# Mutating a nanobody against a DUF6504 protein

The target was the DUF6504 domain-containing protein from Bacillota bacterium.

Target sequence: MKVRQRQIEVLLDQQGEPASFSWPGQREVVAEIIDKWWEGGRWWAGEGEMIVYRLLTRRGGLYEIHFHSGEGTWWLDRVFD

Starting nanobody, numbered sequentially along the chain: QVQLAESGGGLVQPGGSLRLSCSASGGSFYFLLMGWYRQAPGKQRELVASIEIANPRYTNYADSVKGRFTISRDNVEKRVYLEMNNLKPEDTAVYYCNAKRFGDDYWGQGTQVTVSS

The predicted pose of the binder on its target:
């Protein structure tokens, strides 16, 4: 399931991995990084590389977020039921 | 090929100030986290300060430098700075710039800071 992408703020731990993330009126603390991977984005369209994280939060939510390395911004891609 | 270059180290008296600068070249300029580590002779390399590139208000400091050191970032020049005030002999070390991207660590060659009367 895909939720409309929105820009978020991500707090990183000392190793540079997501520890929590927030957007207006919402905050989630990461309990576990389930998976992470590179996606090339649409490099044929000039988009930069993306680092995608699948996260389990302390409140039990499952999320996918990504860092857009070409823009230096974080995005929320999916919220799983 | 990513390269990090430090500058601004030197010899200073106790109570003095220095400003370190780190620049990145030769690759992606959008790291997740950048920061400063230091290593004194016979000691392990330790974190001094770090800053998130996407959100520069998110900083972290070692307890020993809080209130004396300030890390900051210049978005336009893609540089990271460490302003060191009220320096003490125990701050004497080689200071290394670090940048982190997807499990990779990038390190500068280091710049010597010596605090001595």
């Amino acid at each position: 399931m895909k939720v409309r992408q929105r820009q978020i703020e991500v707090l990183l731990d000392q190793q540079g991995e997501p520890a929590s993330f927030s957007w207006p009126g919402q905050r989630e603390v990461v309990a576990e990084i389930i998976d992470k991977w590179w996606e090339g984005g649409r490099w044929w369209a000039g988009e930069g590389e993306m680092i995608v994280y699948r996260l389990l939060t302390r409140r039990g939510g499952l999320y996918e977020i990504h860092f857009h390395s070409g823009e230096g911004t974080w995005w929320l891609d999916r919220v799983f039921d | 090929q990513v390269q990090l270059a430090e500058s601004g180290g030197g010899l200073v008296q106790p109570g003095g100030s220095l400003r370190l600068s780190c620049s990145a070249s030769g690759g992606s300029f959008y790291f997740l986290l950048m920061g400063w580590y230091r290593q004194a002779p016979g000691k392990q390399r330790e974190l001094v300060a770090s800053i998130e590139i996407a959100n520069p208000r998110y900083t972290n400091y070692a307890d020993s430098v809080k209130g004396r050191f300030t890390i900051s970032r210049d978005n336009v020049e893609k540089r990271v700075y460490l302003e060191m005030n009220n320096l003490k002999p125990e701050d004497t070390a080689v200071y290394y710039c670090n940048a982190k991207r997807f499990g990779d660590d990038y390190w500068g060659q280091g710049t010597q800071v010596t605090v001595s009367s």

All structures and binding effects described here were predicted by computer, and none was measured in an experiment.

## Round 1: F102->L

The starting nanobody served as the first reference. Its F102, in the CDR3 loop, rested against the target's K36, W37, W38 and I51. With F102->L, predicted binding stayed put, and the reference was unchanged.

Leucine lost W37 but kept the rest of the patch. Elsewhere, binder F29 met target S69, and binder L33 left target G16. An aliphatic side chain could apparently stand in for the aromatic ring.

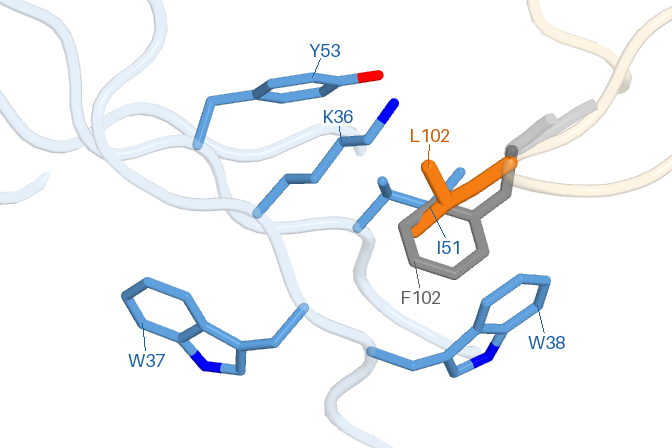
F102->L beside target K36, W37, W38 and I51, with the old side chain in gray, the new one in orange and target residues in blue. Here and below, any dashes link polar atoms that lie close in one sampled model; the text goes by what most predictions agree on, which may be fewer bonds.

## Round 2: R101->E

R101, also in CDR3, lay against the target's W38 and formed a salt bridge with its E49. R101->E amounted to a large predicted setback and was dropped.

The mutant could not be placed reliably on the target. Reversing the charge probably turned attraction to E49 into repulsion, and the shorter side chain may have covered W38 less well.

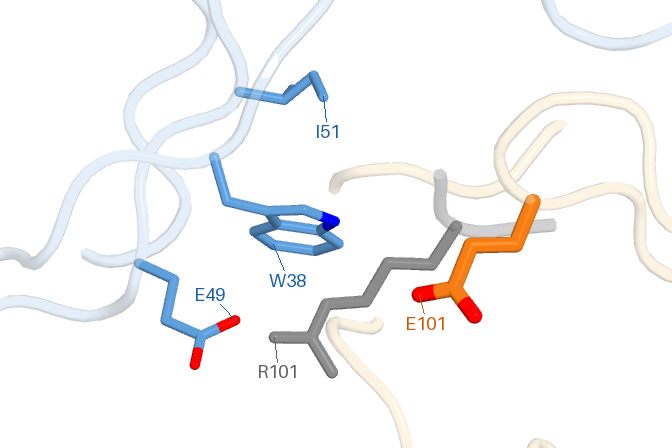
R101->E with target W38, E49 and I51.

## Round 3: R57->E/Y58->N

In CDR2, R57 made a salt bridge with target E9, while Y58 hydrogen-bonded to the same glutamate and touched target V10 and L11. The prediction classed the double mutant as strongly affinity-reducing, so the reference stood.

No dependable binding geometry emerged. An acid beside E9 and the loss of the tyrosine ring were both plausible causes, and this round could not separate them.

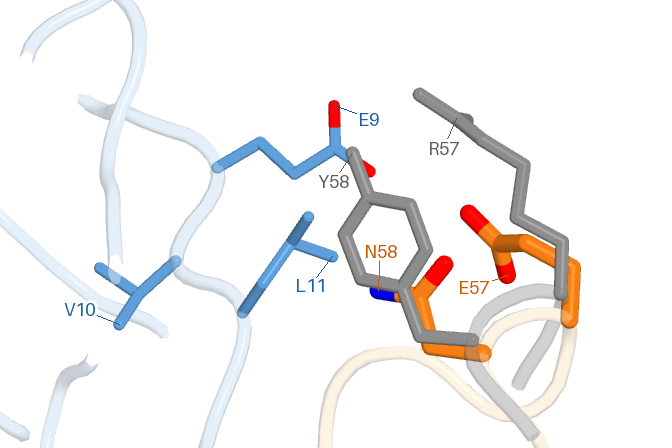
R57->E/Y58->N with target E9, V10 and L11.

## Round 4: L32->Y/E52->V

L32 in CDR1 sat against the target's F67 and W74. E52 in CDR2 lay along target L11 and L12 and hydrogen-bonded to the L12 backbone. With L32->Y/E52->V, predicted binding went down sharply, and neither mutation was kept.

The modelled complex was too uncertain to interpret. Tyrosine may have been too bulky for its site, and valine's side chain could not make the hydrogen bond; either might have been responsible.

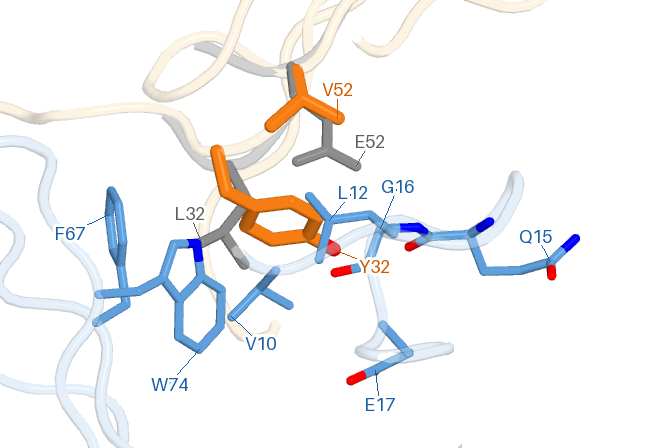
L32->Y/E52->V with target V10, L12, F67 and W74.

## Round 5: Y30->G

Y30 in CDR1 spread across target F67 and the stretch from S69 to G72. Y30->G was a predicted improvement and became the reference.

Glycine only grazed the target's I51, F67 and S69, and the binder's framework residue L47 lost contact with target Q14. The contacts did not explain the gain. Removing the ring or freeing the backbone may have let the nanobody settle more comfortably.

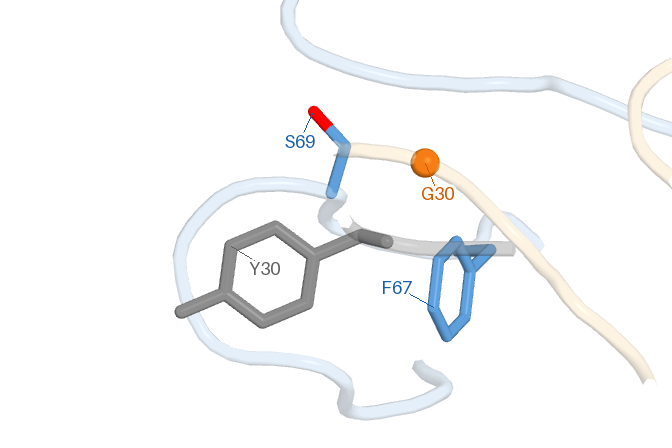
Y30->G with target F67 and S69.

## Round 6: E52->Q

The binder's E52 still touched target L11 and L12 and hydrogen-bonded to the L12 backbone. The E52->Q mutant was computed to be affinity-reducing and was set aside.

Glutamine stayed against L12 but lost both L11 and the hydrogen bond. Since the two side chains are nearly the same size, the carboxylate itself probably mattered, as a strong acceptor for a backbone NH.

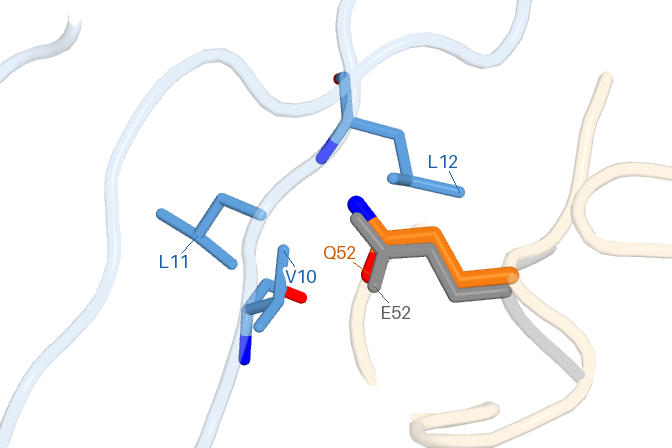
E52->Q with target V10, L11 and L12.

## Round 7: K100->N

K100 in CDR3 leaned on Q14 and Q15 in a target loop. After K100->N, modelled binding fell steeply, so lysine stayed.

The mutant had no convincing placement on the target. Asparagine is much shorter and uncharged, so lost reach or lost charge could have been the cause.

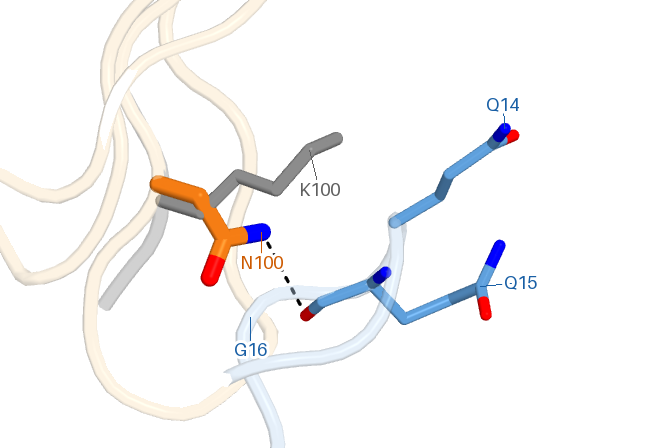
K100->N with target Q14, Q15 and G16.

## Round 8: R57->K/F102->M

The binder's R57 paired with target E9, and its F102 covered target K36, W37, W38 and I51. R57->K/F102->M came out as a predicted improvement, and both mutations joined G30 in the reference.

Lysine preserved the salt bridge. Methionine covered the same patch as phenylalanine and added a hydrogen bond from its backbone to K36. Its flexibility may have helped the loop fit, but neither mutation could be credited separately.

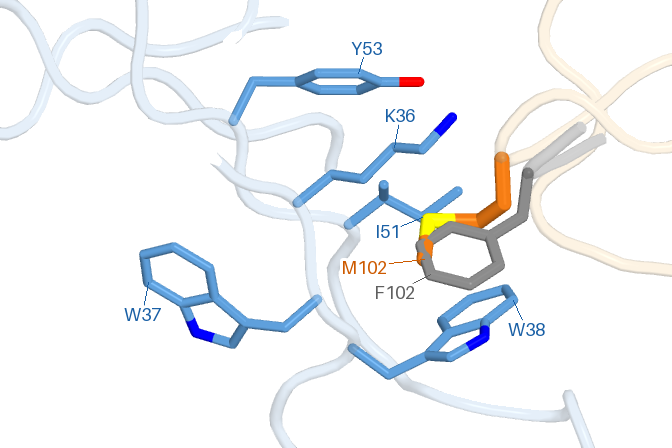
F102->M with target K36, W37, W38 and I51.

## Round 9: E52->L/Y58->R

In CDR2, E52 held the backbone of target L12, while Y58 hydrogen-bonded to target E9 and lay against E9 and L11. The E52->L/Y58->R mutant was classed as strongly affinity-reducing in the prediction and was discarded.

There was no trustworthy complex to inspect. Leucine removed the carboxylate that seemed important in round 6. Arginine might in principle have paired with E9, but any such benefit did not rescue the combination.

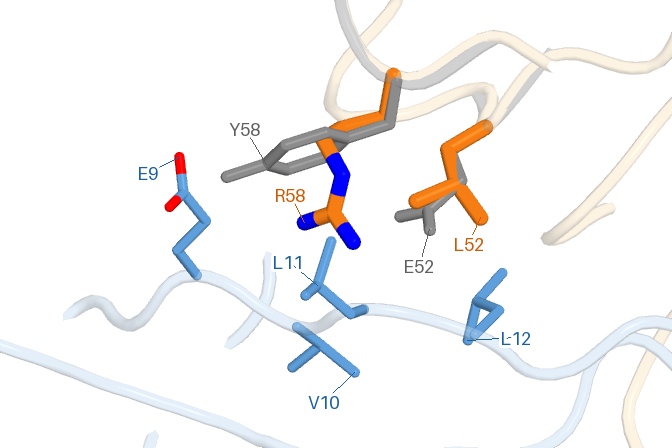
E52->L/Y58->R with target E9, V10, L11 and L12.

## Round 10: L32->P

In the reference, L32 of CDR1 touched the target aromatics Y53, F67 and W74. With L32->P, predicted binding went up substantially, and this design became the reference.

Proline kept F67 and W74 and exchanged Y53 for I51. Binder R101 also reached target I51, while binder A54 and K100 lost target F67 and G16, respectively. Proline's compact ring often sits well against aromatic faces, and its restricted backbone may have steadied CDR1 in a suitable shape.

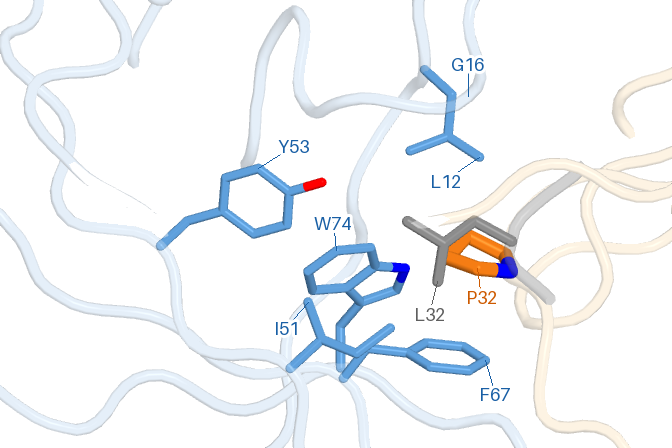
L32->P with target I51, Y53, F67 and W74.

## Round 11: D104->E

D104 in CDR3 had no lasting contact with the target. D104->E was a neutral change in the prediction and was not carried forward.

Glutamate found no steady partner either, which probably explained the result. The salt bridge from binder K57 to target E9 disappeared without evident cost, suggesting that it was not essential.

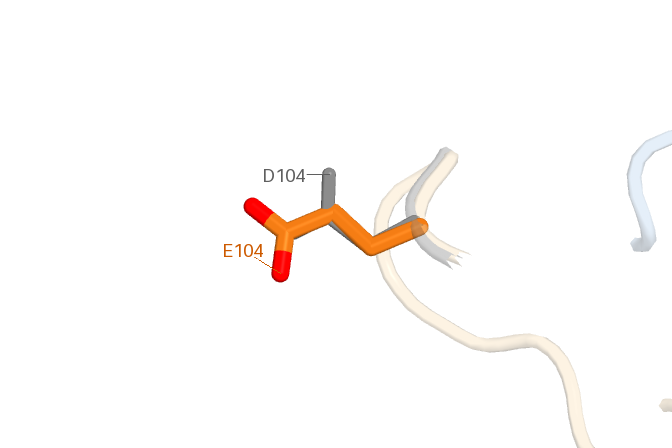
D104->E, with no target residue near enough to be drawn.

## Round 12: Y58->P

The binder's Y58 lay against target E9 and L11, with a hydrogen bond to E9. The Y58->P mutant was predicted to be affinity-reducing, and tyrosine was retained.

Proline touched only L11. Binder N55 lost its hydrogen bond to the target's V10 backbone, K57 lost target E9, and P32 lost target I51. New contacts from binder I53 to target F67 and G72 did not compensate. Beyond removing the tyrosine's interactions, proline probably shifted CDR2.

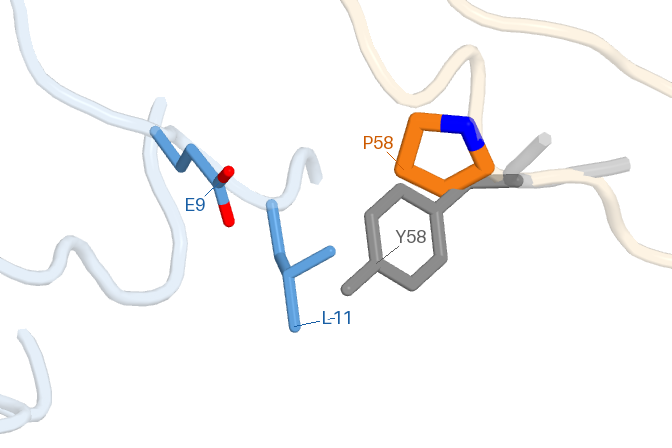
Y58->P with target E9 and L11.

## Round 13: M102->F

The binder's M102 covered target K36, W37, W38 and I51, with its backbone hydrogen-bonded to K36. When M102->F restored the original residue, computed binding held about level, and the reference kept methionine.

Phenylalanine covered the same patch without that hydrogen bond. The backbone of binder G103 gained one to target E17, and binder R101 lost target I51. These changes may have offset one another. The tie hinted that K57 had contributed in round 8, although position 32 had changed since then.

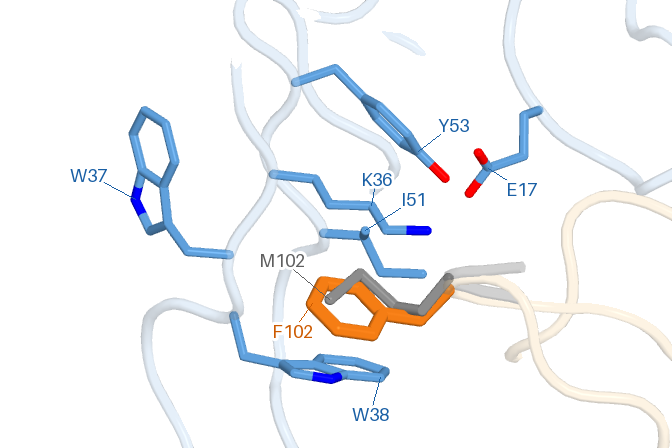
M102->F with target E17, K36, W37, W38 and I51.

## Round 14: P32->R

The binder's P32 nestled against target I51, F67 and W74. P32->R proved a major predicted setback, and proline stayed.

The mutant's position on the target was left uncertain. A long, charged side chain was probably a poor match for a hydrophobic site that had accepted leucine and favored proline.

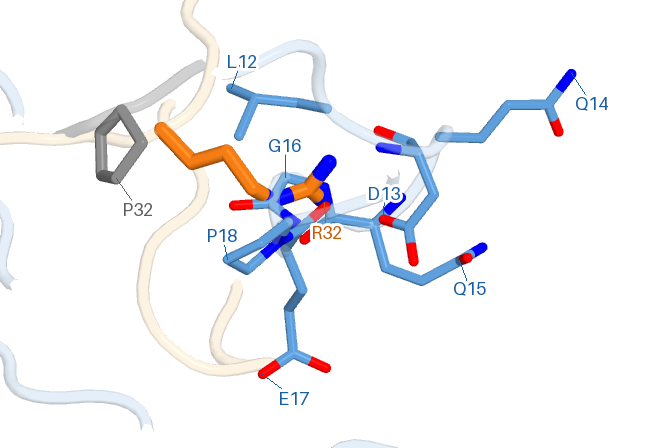
P32->R with the target stretch from L12 to P18.

## Round 15: M102->A

M102 in CDR3 still reached across target K36, W37, W38 and I51. The prediction put M102->A in the affinity-reducing class, leaving the reference as it was.

Alanine kept the backbone hydrogen bond to K36 but lost the packing. Together with the leucine and phenylalanine results, this suggested that the position needed hydrophobic bulk more than any particular shape.

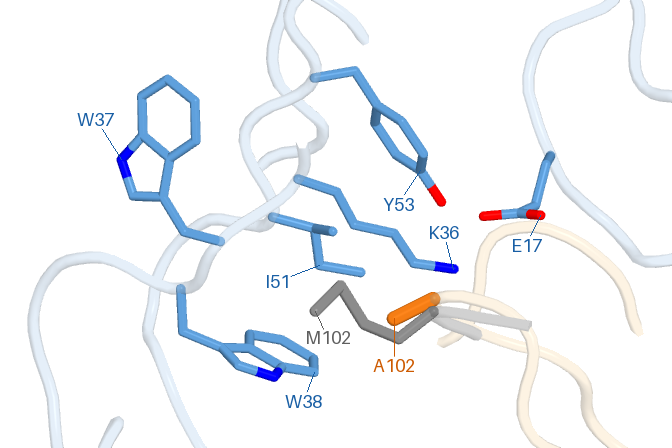
M102->A with target K36, W37, W38 and I51.

## Round 16: I53->D

I53 in CDR2 only brushed target G72. With I53->D, predicted binding dropped heavily, and the mutation was not kept.

No reliable arrangement of the complex was found, and so faint an original contact did not explain the loss. Aspartate may have brought a charge too near the target's nonpolar F67, or disturbed the loop carrying binder E52.

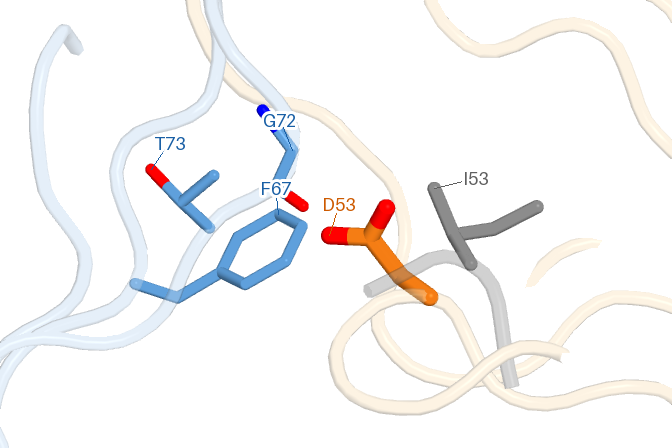
I53->D with target F67, G72 and T73.

## The final design: Y30->G/L32->P/R57->K/F102->M

The best design was the reference established in round 10. It was predicted to bind far better than the starting nanobody, and its interface was modelled with confidence.

Final sequence: QVQLAESGGGLVQPGGSLRLSCSASGGSFGFPLMGWYRQAPGKQRELVASIEIANPKYTNYADSVKGRFTISRDNVEKRVYLEMNNLKPEDTAVYYCNAKRMGDDYWGQGTQVTVSS

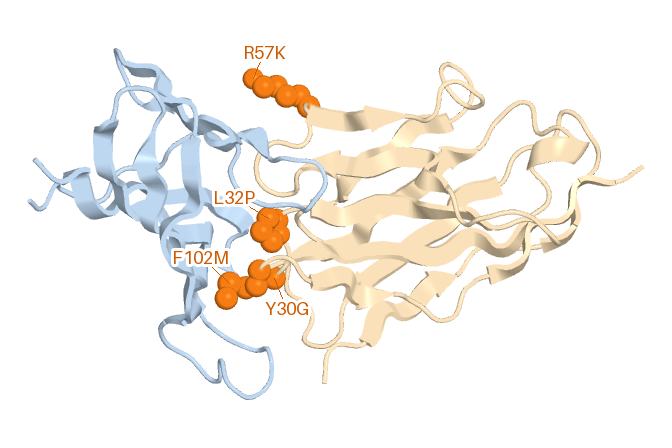
The final complex, with the target in pale blue, the binder in pale orange and side chains that differ from the start as orange spheres.

## What this target wants from a binder

The predictions favored nonpolar side chains on two target patches. Against I51, F67 and W74, binder position 32 did best as a compact proline, with glycine preferred to tyrosine nearby at 30. Against K36, W37, W38 and I51, position 102 called for a sizeable hydrophobic residue such as methionine, phenylalanine or leucine.

Along the target strand from E9 to L12, they favored hydrogen bonding and packing from the binder's glutamate at 52 and tyrosine at 58. Binder N55 and K57 added polar contacts there, though the salt bridge looked dispensable. In CDR3, long basic side chains were preferred, with K100 beside target Q15 and R101 against target W38 and I51.

The single changes that the predictions argued against were arginine at binder position 32, glutamine at 52, an acid at 53 or 101, proline at 58, and shortening 100 to asparagine or 102 to alanine.